# A helical minibinder for a LuxR-type helix-turn-helix protein

A lone tryptophan ends the target chain and marks one edge of the binding site, a hydrophobic helical surface bordered by charged residues. The target is an HTH luxR-type domain-containing protein from Hymenobacteraceae, and the binder is a 91-residue minibinder.

Target sequence: MEQIYPSKEALATPKYLNVSTQLSLTKRETEILKLITDEYSSLEIAETLSISLKTVDTHRKSLIRKTGARNIVGLVKFALHFSIAKW

Starting design: MDPIEKALDAQLERMNRFRKEAEEAIKNGVSKEEAEAMLEDYARQLVVFAKIFDQLKDPKKRERLKKRFKEEMLKHLGGLDKLEEMIDKLQ

Modelled complex:
Amino acid sequence: MEQIYPSKEALATPKYLNVSTQLSLTKRETEILKLITDEYSSLEIAETLSISLKTVDTHRKSLIRKTGARNIVGLVKFALHFSIAKW
Amino acid sequence: MDPIEKALDAQLERMNRFRKEAEEAIKNGVSKEEAEAMLEDYARQLVVFAKIFDQLKDPKKRERLKKRFKEEMLKHLGGLDKLEEMIDKLQ
């Protein structure tokens, strides 16, 4: 039986450390992440934030790279951890 | 009680039920695909909580409720991690 991922790595690792020690999300990046986790389309995000679709795309790619997330669960974990840690 | 605060409480109860139902389903041998769908639904319920919370505009209420709900929200983030670990053990 294969050793399962440590939950600490999934919970506390690059996403958590990136927020606190290396590169924090900008205000705009945080807004876009929130809208992504709220299942807004890139067009809806562009309209909501009054920015171009290309700018939204650039931020989405940056967020995927920074978070390492592969699906909506990963993005939700990152977004909520980033927010709630500051509560 | 503030209606939004009451809605937040109700949403937390839904999130607790979602987590428990997902844990039980995985223990009872649902497919990995089914378990992953349940995990996504659970994550969406956490997002619903955040959406309700964003309806709070009063800074004083927001600060009070952050303190009230912080621990339970952190537990739910851990719940997502636990479910992911359980799903990774499925064949």

The starting design meets the target through helices 2 and 3. Helix 2 covers target I72, V73, V76 and L80, helix 3 runs past target K77, H81 and I84, and both reach the tryptophan, W87. All structures and outcomes here are computed predictions that no measurement has confirmed. Each trial is made from the best design so far and compared with it, and all edits are to the binder.

## The hydrophobic patch and its acidic border

Trial 1 makes E40D and L77F, and is predicted to bind much worse. Beforehand, binder E40 on helix 2 rests against target I72 and V73, and binder L77 on helix 3 against target L80 and H81. The variant cannot be placed reliably, so its contacts are unknown. Aspartate may be too short or phenylalanine too bulky, and neither edit is kept.

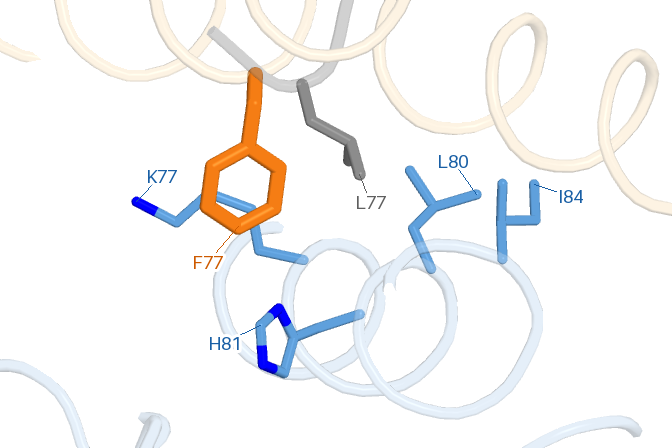
L77F is shown near target K77, L80, H81 and I84, with the old side chain gray, the new one orange and the target's residues blue. Here and below, any dashes link polar atoms that lie close in one sampled model; the text follows the consensus of the predictions, so the two can differ.

Trial 2 pairs K51E with L77F, and predicted affinity is lower. Binder K51 on helix 2 lies against target D38, so glutamate there could bring like charges together. The binding position is again uncertain. Suspicion falls on the shared L77F, although neither trial isolates it, and the starting design stands.

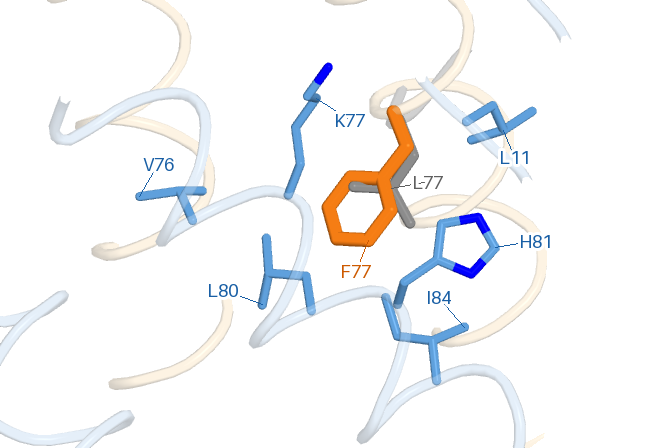
L77F is overlaid on the earlier design's pose, near target V76, K77, L80, H81 and I84.

Trial 3 combines A43V, R44F and K66L, and is predicted to bind better. On helix 2, V43 keeps alanine's contacts with target V73 and V76 while offering more nonpolar surface. Binder F44 trades a salt bridge to target E39 for packing against T37, E39, I72 and V76. On helix 3, L66 stays beside target W87.

The binder shifts: its V47 moves from target V76 to L80, and its F49 reaches W87. Binder L39 leaves target V73, and binder K70 loses its hydrogen bond to the W87 backbone. Broader hydrophobic packing plausibly outweighs these losses, though no single edit can be credited. All three are carried forward.

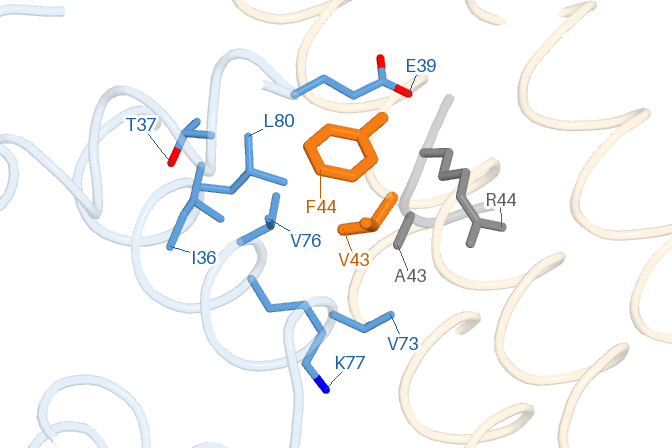
R44F and A43V are shown with target T37, E39, V73 and V76.

Trial 4 introduces E40Q and V47P, which together are predicted to be advantageous. Binder Q40 keeps contact with target I72 but leaves V73, which binder L39 regains. At binder position 47, valine touches target T37 and L80, whereas proline touches V76 and L80. Proline usually strains a helix, but its compact ring may fit this surface, and removing a charge beside target I72 may also help. Both edits join the best design so far.

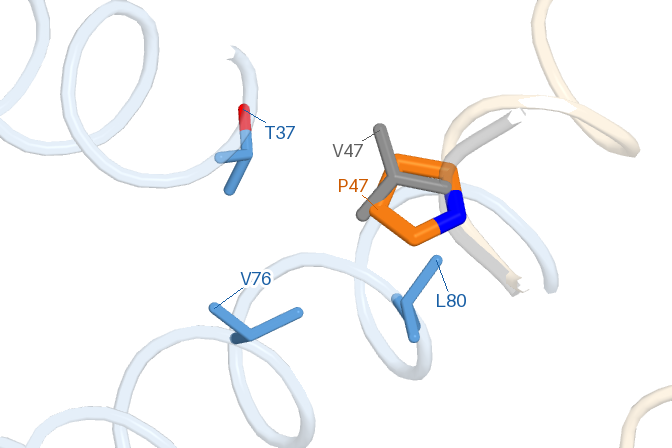
V47P is shown with target T37, V76 and L80.

## From the terminal tryptophan along the target helix

With D9E and L66Q, trial 5 is predicted to bind more tightly. Position 9 on helix 1 makes no lasting target contact with either side chain. Binder Q66 lies against target W87 as leucine does, and binder L74 picks up target I84. These small contact changes do not clearly explain the gain. Both edits are retained.

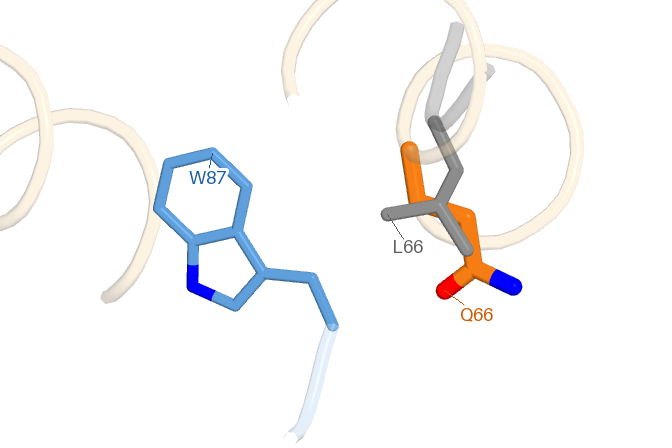
L66Q is shown beside target W87.

Trial 6 makes L77Q and D88Q, and predicted affinity is much lower. In the best design so far, L77 sits against target K77, L80 and H81, while D88, farther along helix 3, forms a salt bridge with target R70. No dependable arrangement emerges for the variant. A polar amide at a nonpolar contact, the loss of a charge pair, or both could be responsible. The edits are dropped.

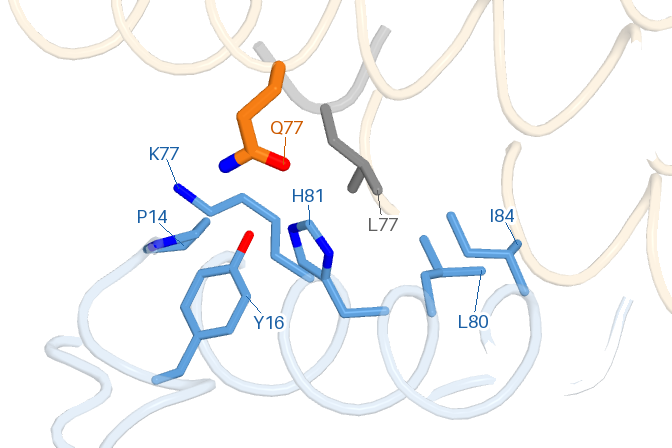
L77Q is overlaid on the earlier design's pose, near target K77, L80, H81 and I84.

Trial 7, carrying V43M and Q66S, is predicted to bind more weakly. Binder M43 still meets target V73 and V76, and binder S66 still meets W87. However, binder L39, Q40 and F44 lose their respective contacts with target V73, I72 and V76. The longer methionine may prop this stretch of helix 2 away from the target, although serine could contribute to the outcome. Neither edit is kept.

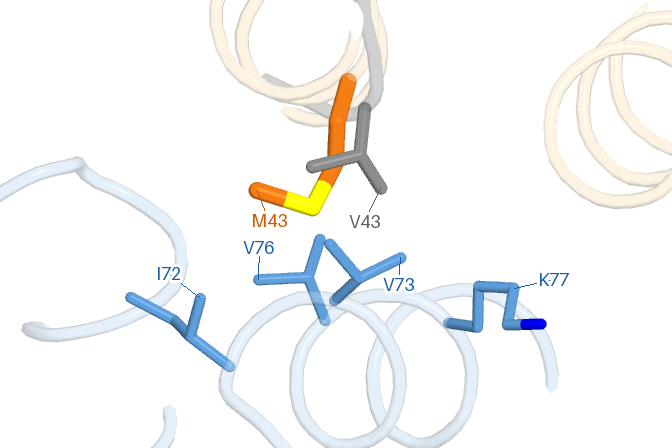
V43M is shown with target I72, V73, V76 and K77.

In trial 8, M73R and L77M are together predicted to be strongly damaging. Binder M73 on helix 3 spans target L80, I84 and W87, but arginine retains only W87. Binder M77 merely grazes target K77, giving up leucine's contacts with target L80 and H81. Binder L74 also leaves target I84. Helix 3 appears to lose much of its hydrophobic seating, which a new contact between binder F44 and target I72 does not offset. The variant is set aside.

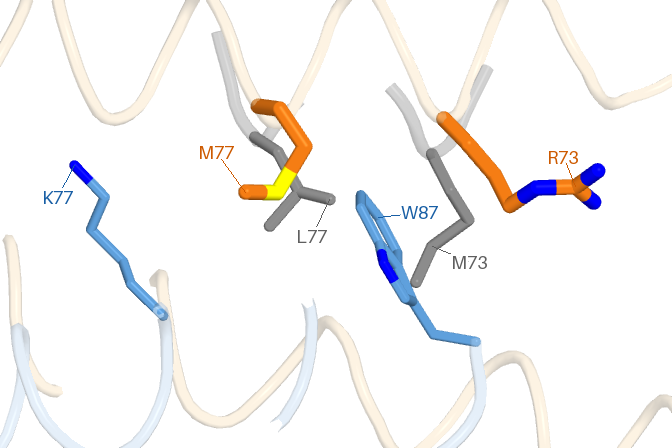
L77M and M73R are shown with target K77 and W87, with the old binder overlaid on the new pose.

Trial 9 makes L74Q and L80V, which are predicted to be tolerated, leaving binding about the same. On helix 3, Q74 only brushes target I84, where leucine sits more closely, and V80 preserves the contact with target K77. Binder F44 replaces Q40 against target I72, and binder A50 gains W87. The two leucines seem less critical than their hydrophobicity might suggest. The best design so far is unchanged.

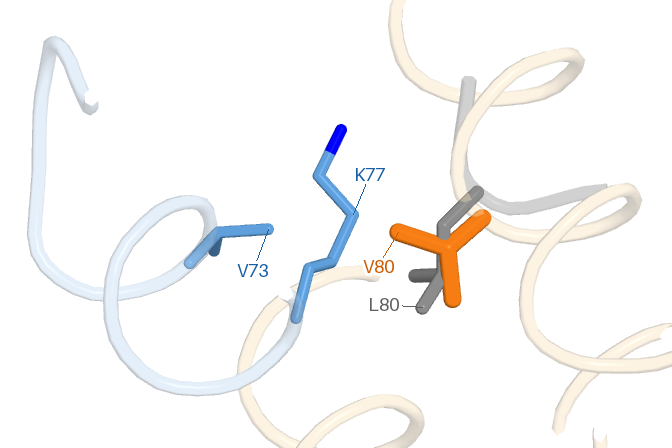
Binder edit L80V is shown with target V73 and K77.

## The contact face of helix 2

Trial 10 combines P47V, A50V and F53L, and is predicted to bind much more weakly. Binder P47, which now touches target T37, V76 and L80, loses V76 on reverting to valine. Binder A50 only skims target W87, whereas V50 engages target L80, I84 and W87. Binder L53 keeps phenylalanine's contact with W87.

Elsewhere, binder K70 gains hydrogen bonds to the backbone of target A85 and W87, while binder L77 loses target K77. Given these gains, the contacts alone do not explain the result. Crowding at position 50 or the loss of either ring may matter, and the edits are discarded.

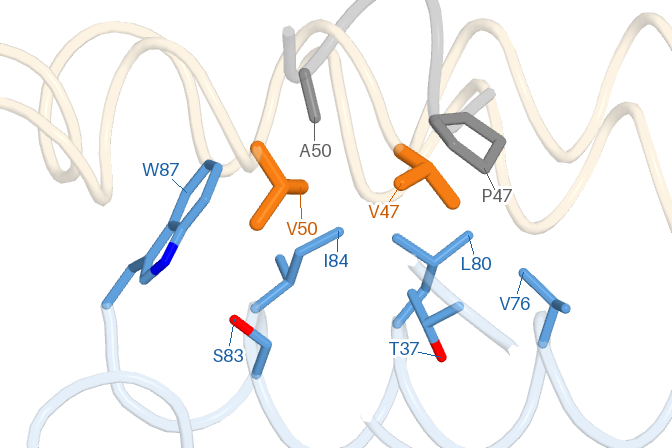
P47V and A50V are shown with target T37, V76, L80, I84 and W87.

For trial 11, with Q40I and V43W, predicted affinity is far lower. Binder Q40 ordinarily lies against target I72, and binder V43 against V73 and V76, but the variant has no well-defined placement. Tryptophan is probably too large for position 43, in line with the methionine variant, though neither is tested alone. The edits are not adopted.

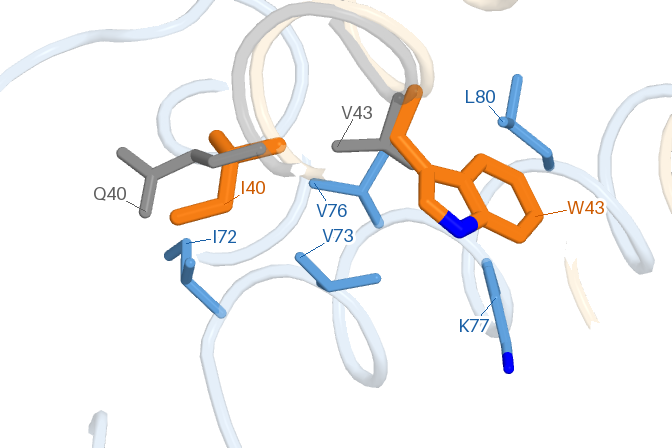
V43W and Q40I are overlaid on the earlier design's pose, near target I72, V73, V76, K77 and L80.

Trial 12 introduces F44K, F49W and L77V, and is predicted to bind far worse. Before editing, binder F44 covers target T37, E39 and V76, binder F49 meets W87, and binder L77 meets target K77, L80 and H81. The new contacts cannot be assigned with confidence. Added charge, a larger ring and a shorter branched side chain could each disturb the fit, and none is carried forward.

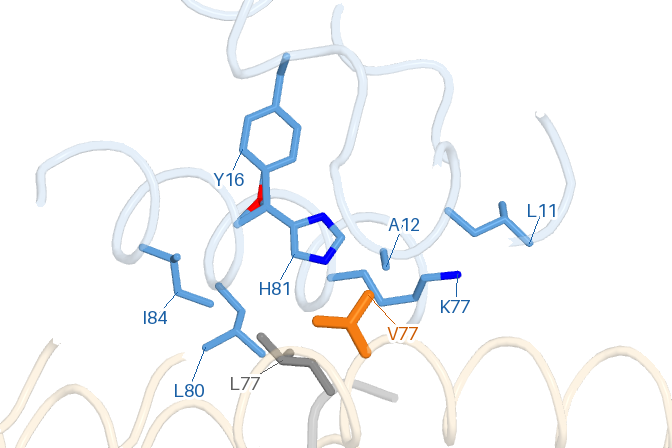
L77V is shown with target Y16, K77, L80, H81 and I84.

Trial 13 pairs L46F with F53Y, a combination predicted to be highly damaging. Both helix 2 positions keep their partners, target L80 for position 46 and W87 for position 53. The losses appear on helix 3, where L74 leaves target I84 and L77 leaves target K77 and H81. Extra bulk on one helix may therefore lift its neighbour off the target. Both edits are dropped.

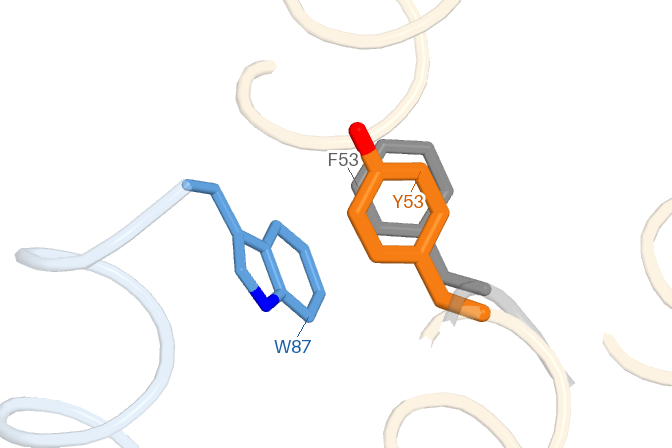
F53Y is shown beside target W87.

## The polar rim and the aromatic contacts

Trial 14 makes K70I, D81W and E84Y on helix 3, and predicted affinity is much lower. In the best design so far, K70 touches target I84 and hydrogen bonds to its backbone, while binder D81 and E84 form salt bridges with target K77. The variant's position on the target is unresolved. Isoleucine has no side-chain donor and the aromatics carry no negative charge, so lost polar pairing is a plausible cause. The original residues stay.

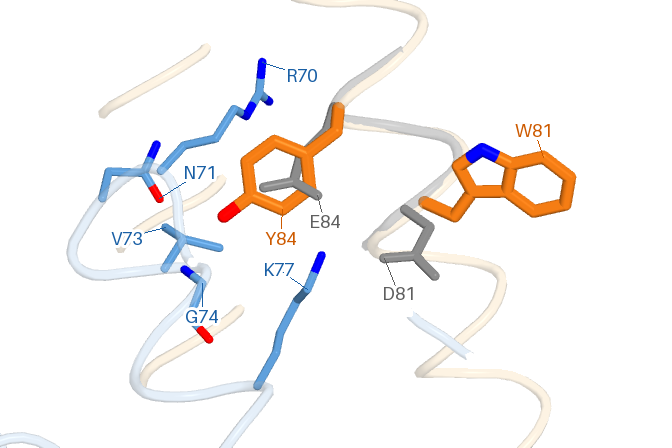
D81W and E84Y are overlaid on the earlier design's pose, near target R70, N71, V73 and K77.

Trial 15, with L46F and F49L, is predicted to bind much more weakly. Binder F46 remains on target L80, but binder L77 loses that residue. Binder L49 fails to hold phenylalanine's contact with target W87, while binder F44 gains target I72. Both L46F variants lose contacts at binder L77, which suggests crowding by the ring, though reduced cover of W87 may also count here. Neither edit is retained.

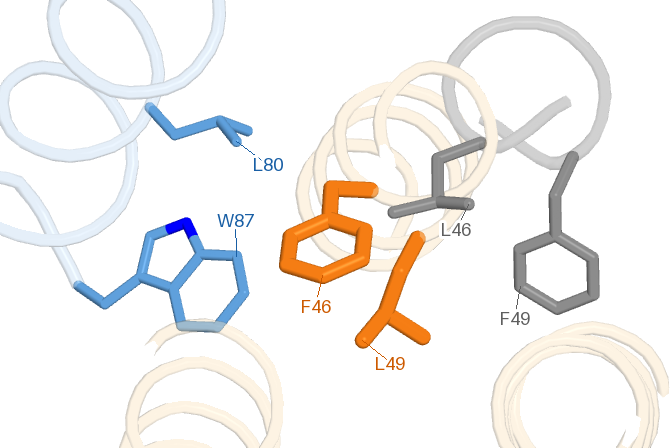
L46F and F49L are shown with target L80 and W87.

Trial 16 combines F44K and F69I, and is predicted to bind much worse. Binder K44 touches target E39 without forming a salt bridge, and gives up phenylalanine's contacts with T37 and V76. On helix 3, I69 settles against target W87, which F69 only grazes.

Binder A50 gains contact with W87, binder D54 hydrogen bonds to it, and binder L80 reaches target V73. Meanwhile, binder L39, Q40 and F49 lose target V73, I72 and W87, respectively. Weaker helix 2 packing plausibly outweighs the additions, and the edits are not kept.

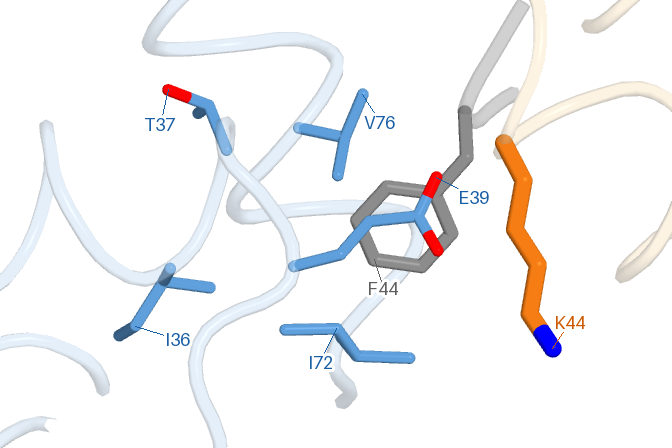
F44K is shown with target I36, T37, E39, I72 and V76.

## The interface as a whole

The overall best is the design from trial 5, which is predicted to bind much more tightly than the start. It differs from the starting design by D9E, E40Q, A43V, R44F, V47P and K66Q.

Final design: MDPIEKALEAQLERMNRFRKEAEEAIKNGVSKEEAEAMLQDYVFQLPVFAKIFDQLKDPKKRERLQKRFKEEMLKHLGGLDKLEEMIDKLQ

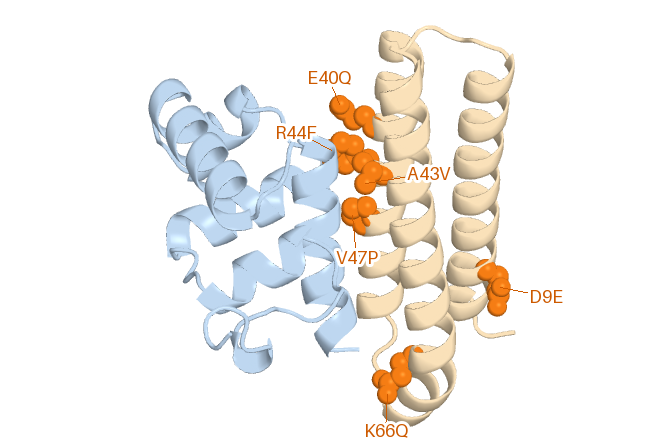
The final complex is shown with the target pale blue, the binder pale orange and the side chains that differ from the start as orange spheres.

Because every trial changes several residues, preferences at single positions are inferences. The predictions favor a closely fitted hydrophobic centre, with compact binder V43, L46 and P47 over target V73, V76 and L80, and an aromatic F44 extending to target T37 and E39. On helix 3, they favor nonpolar M73 and L77 against target L80 and its neighbours. Around target W87, they favor the rings of binder F49 and F53, with polar glutamine accommodated at position 66.

At the rim, the favored design places neutral Q40 beside target I72 and offers a hydrogen bond from K70 to the target backbone. It also matches charges, pairing binder K51 with target D38, binder D81 and E84 with target K77, and binder D88 with target R70. Binder positions 74 and 80 appear to allow some variation. The predictions argue against enlarging binder V43 or L46, placing a positive charge at position 44 or 73, replacing L77, or removing the rim's charge pairs.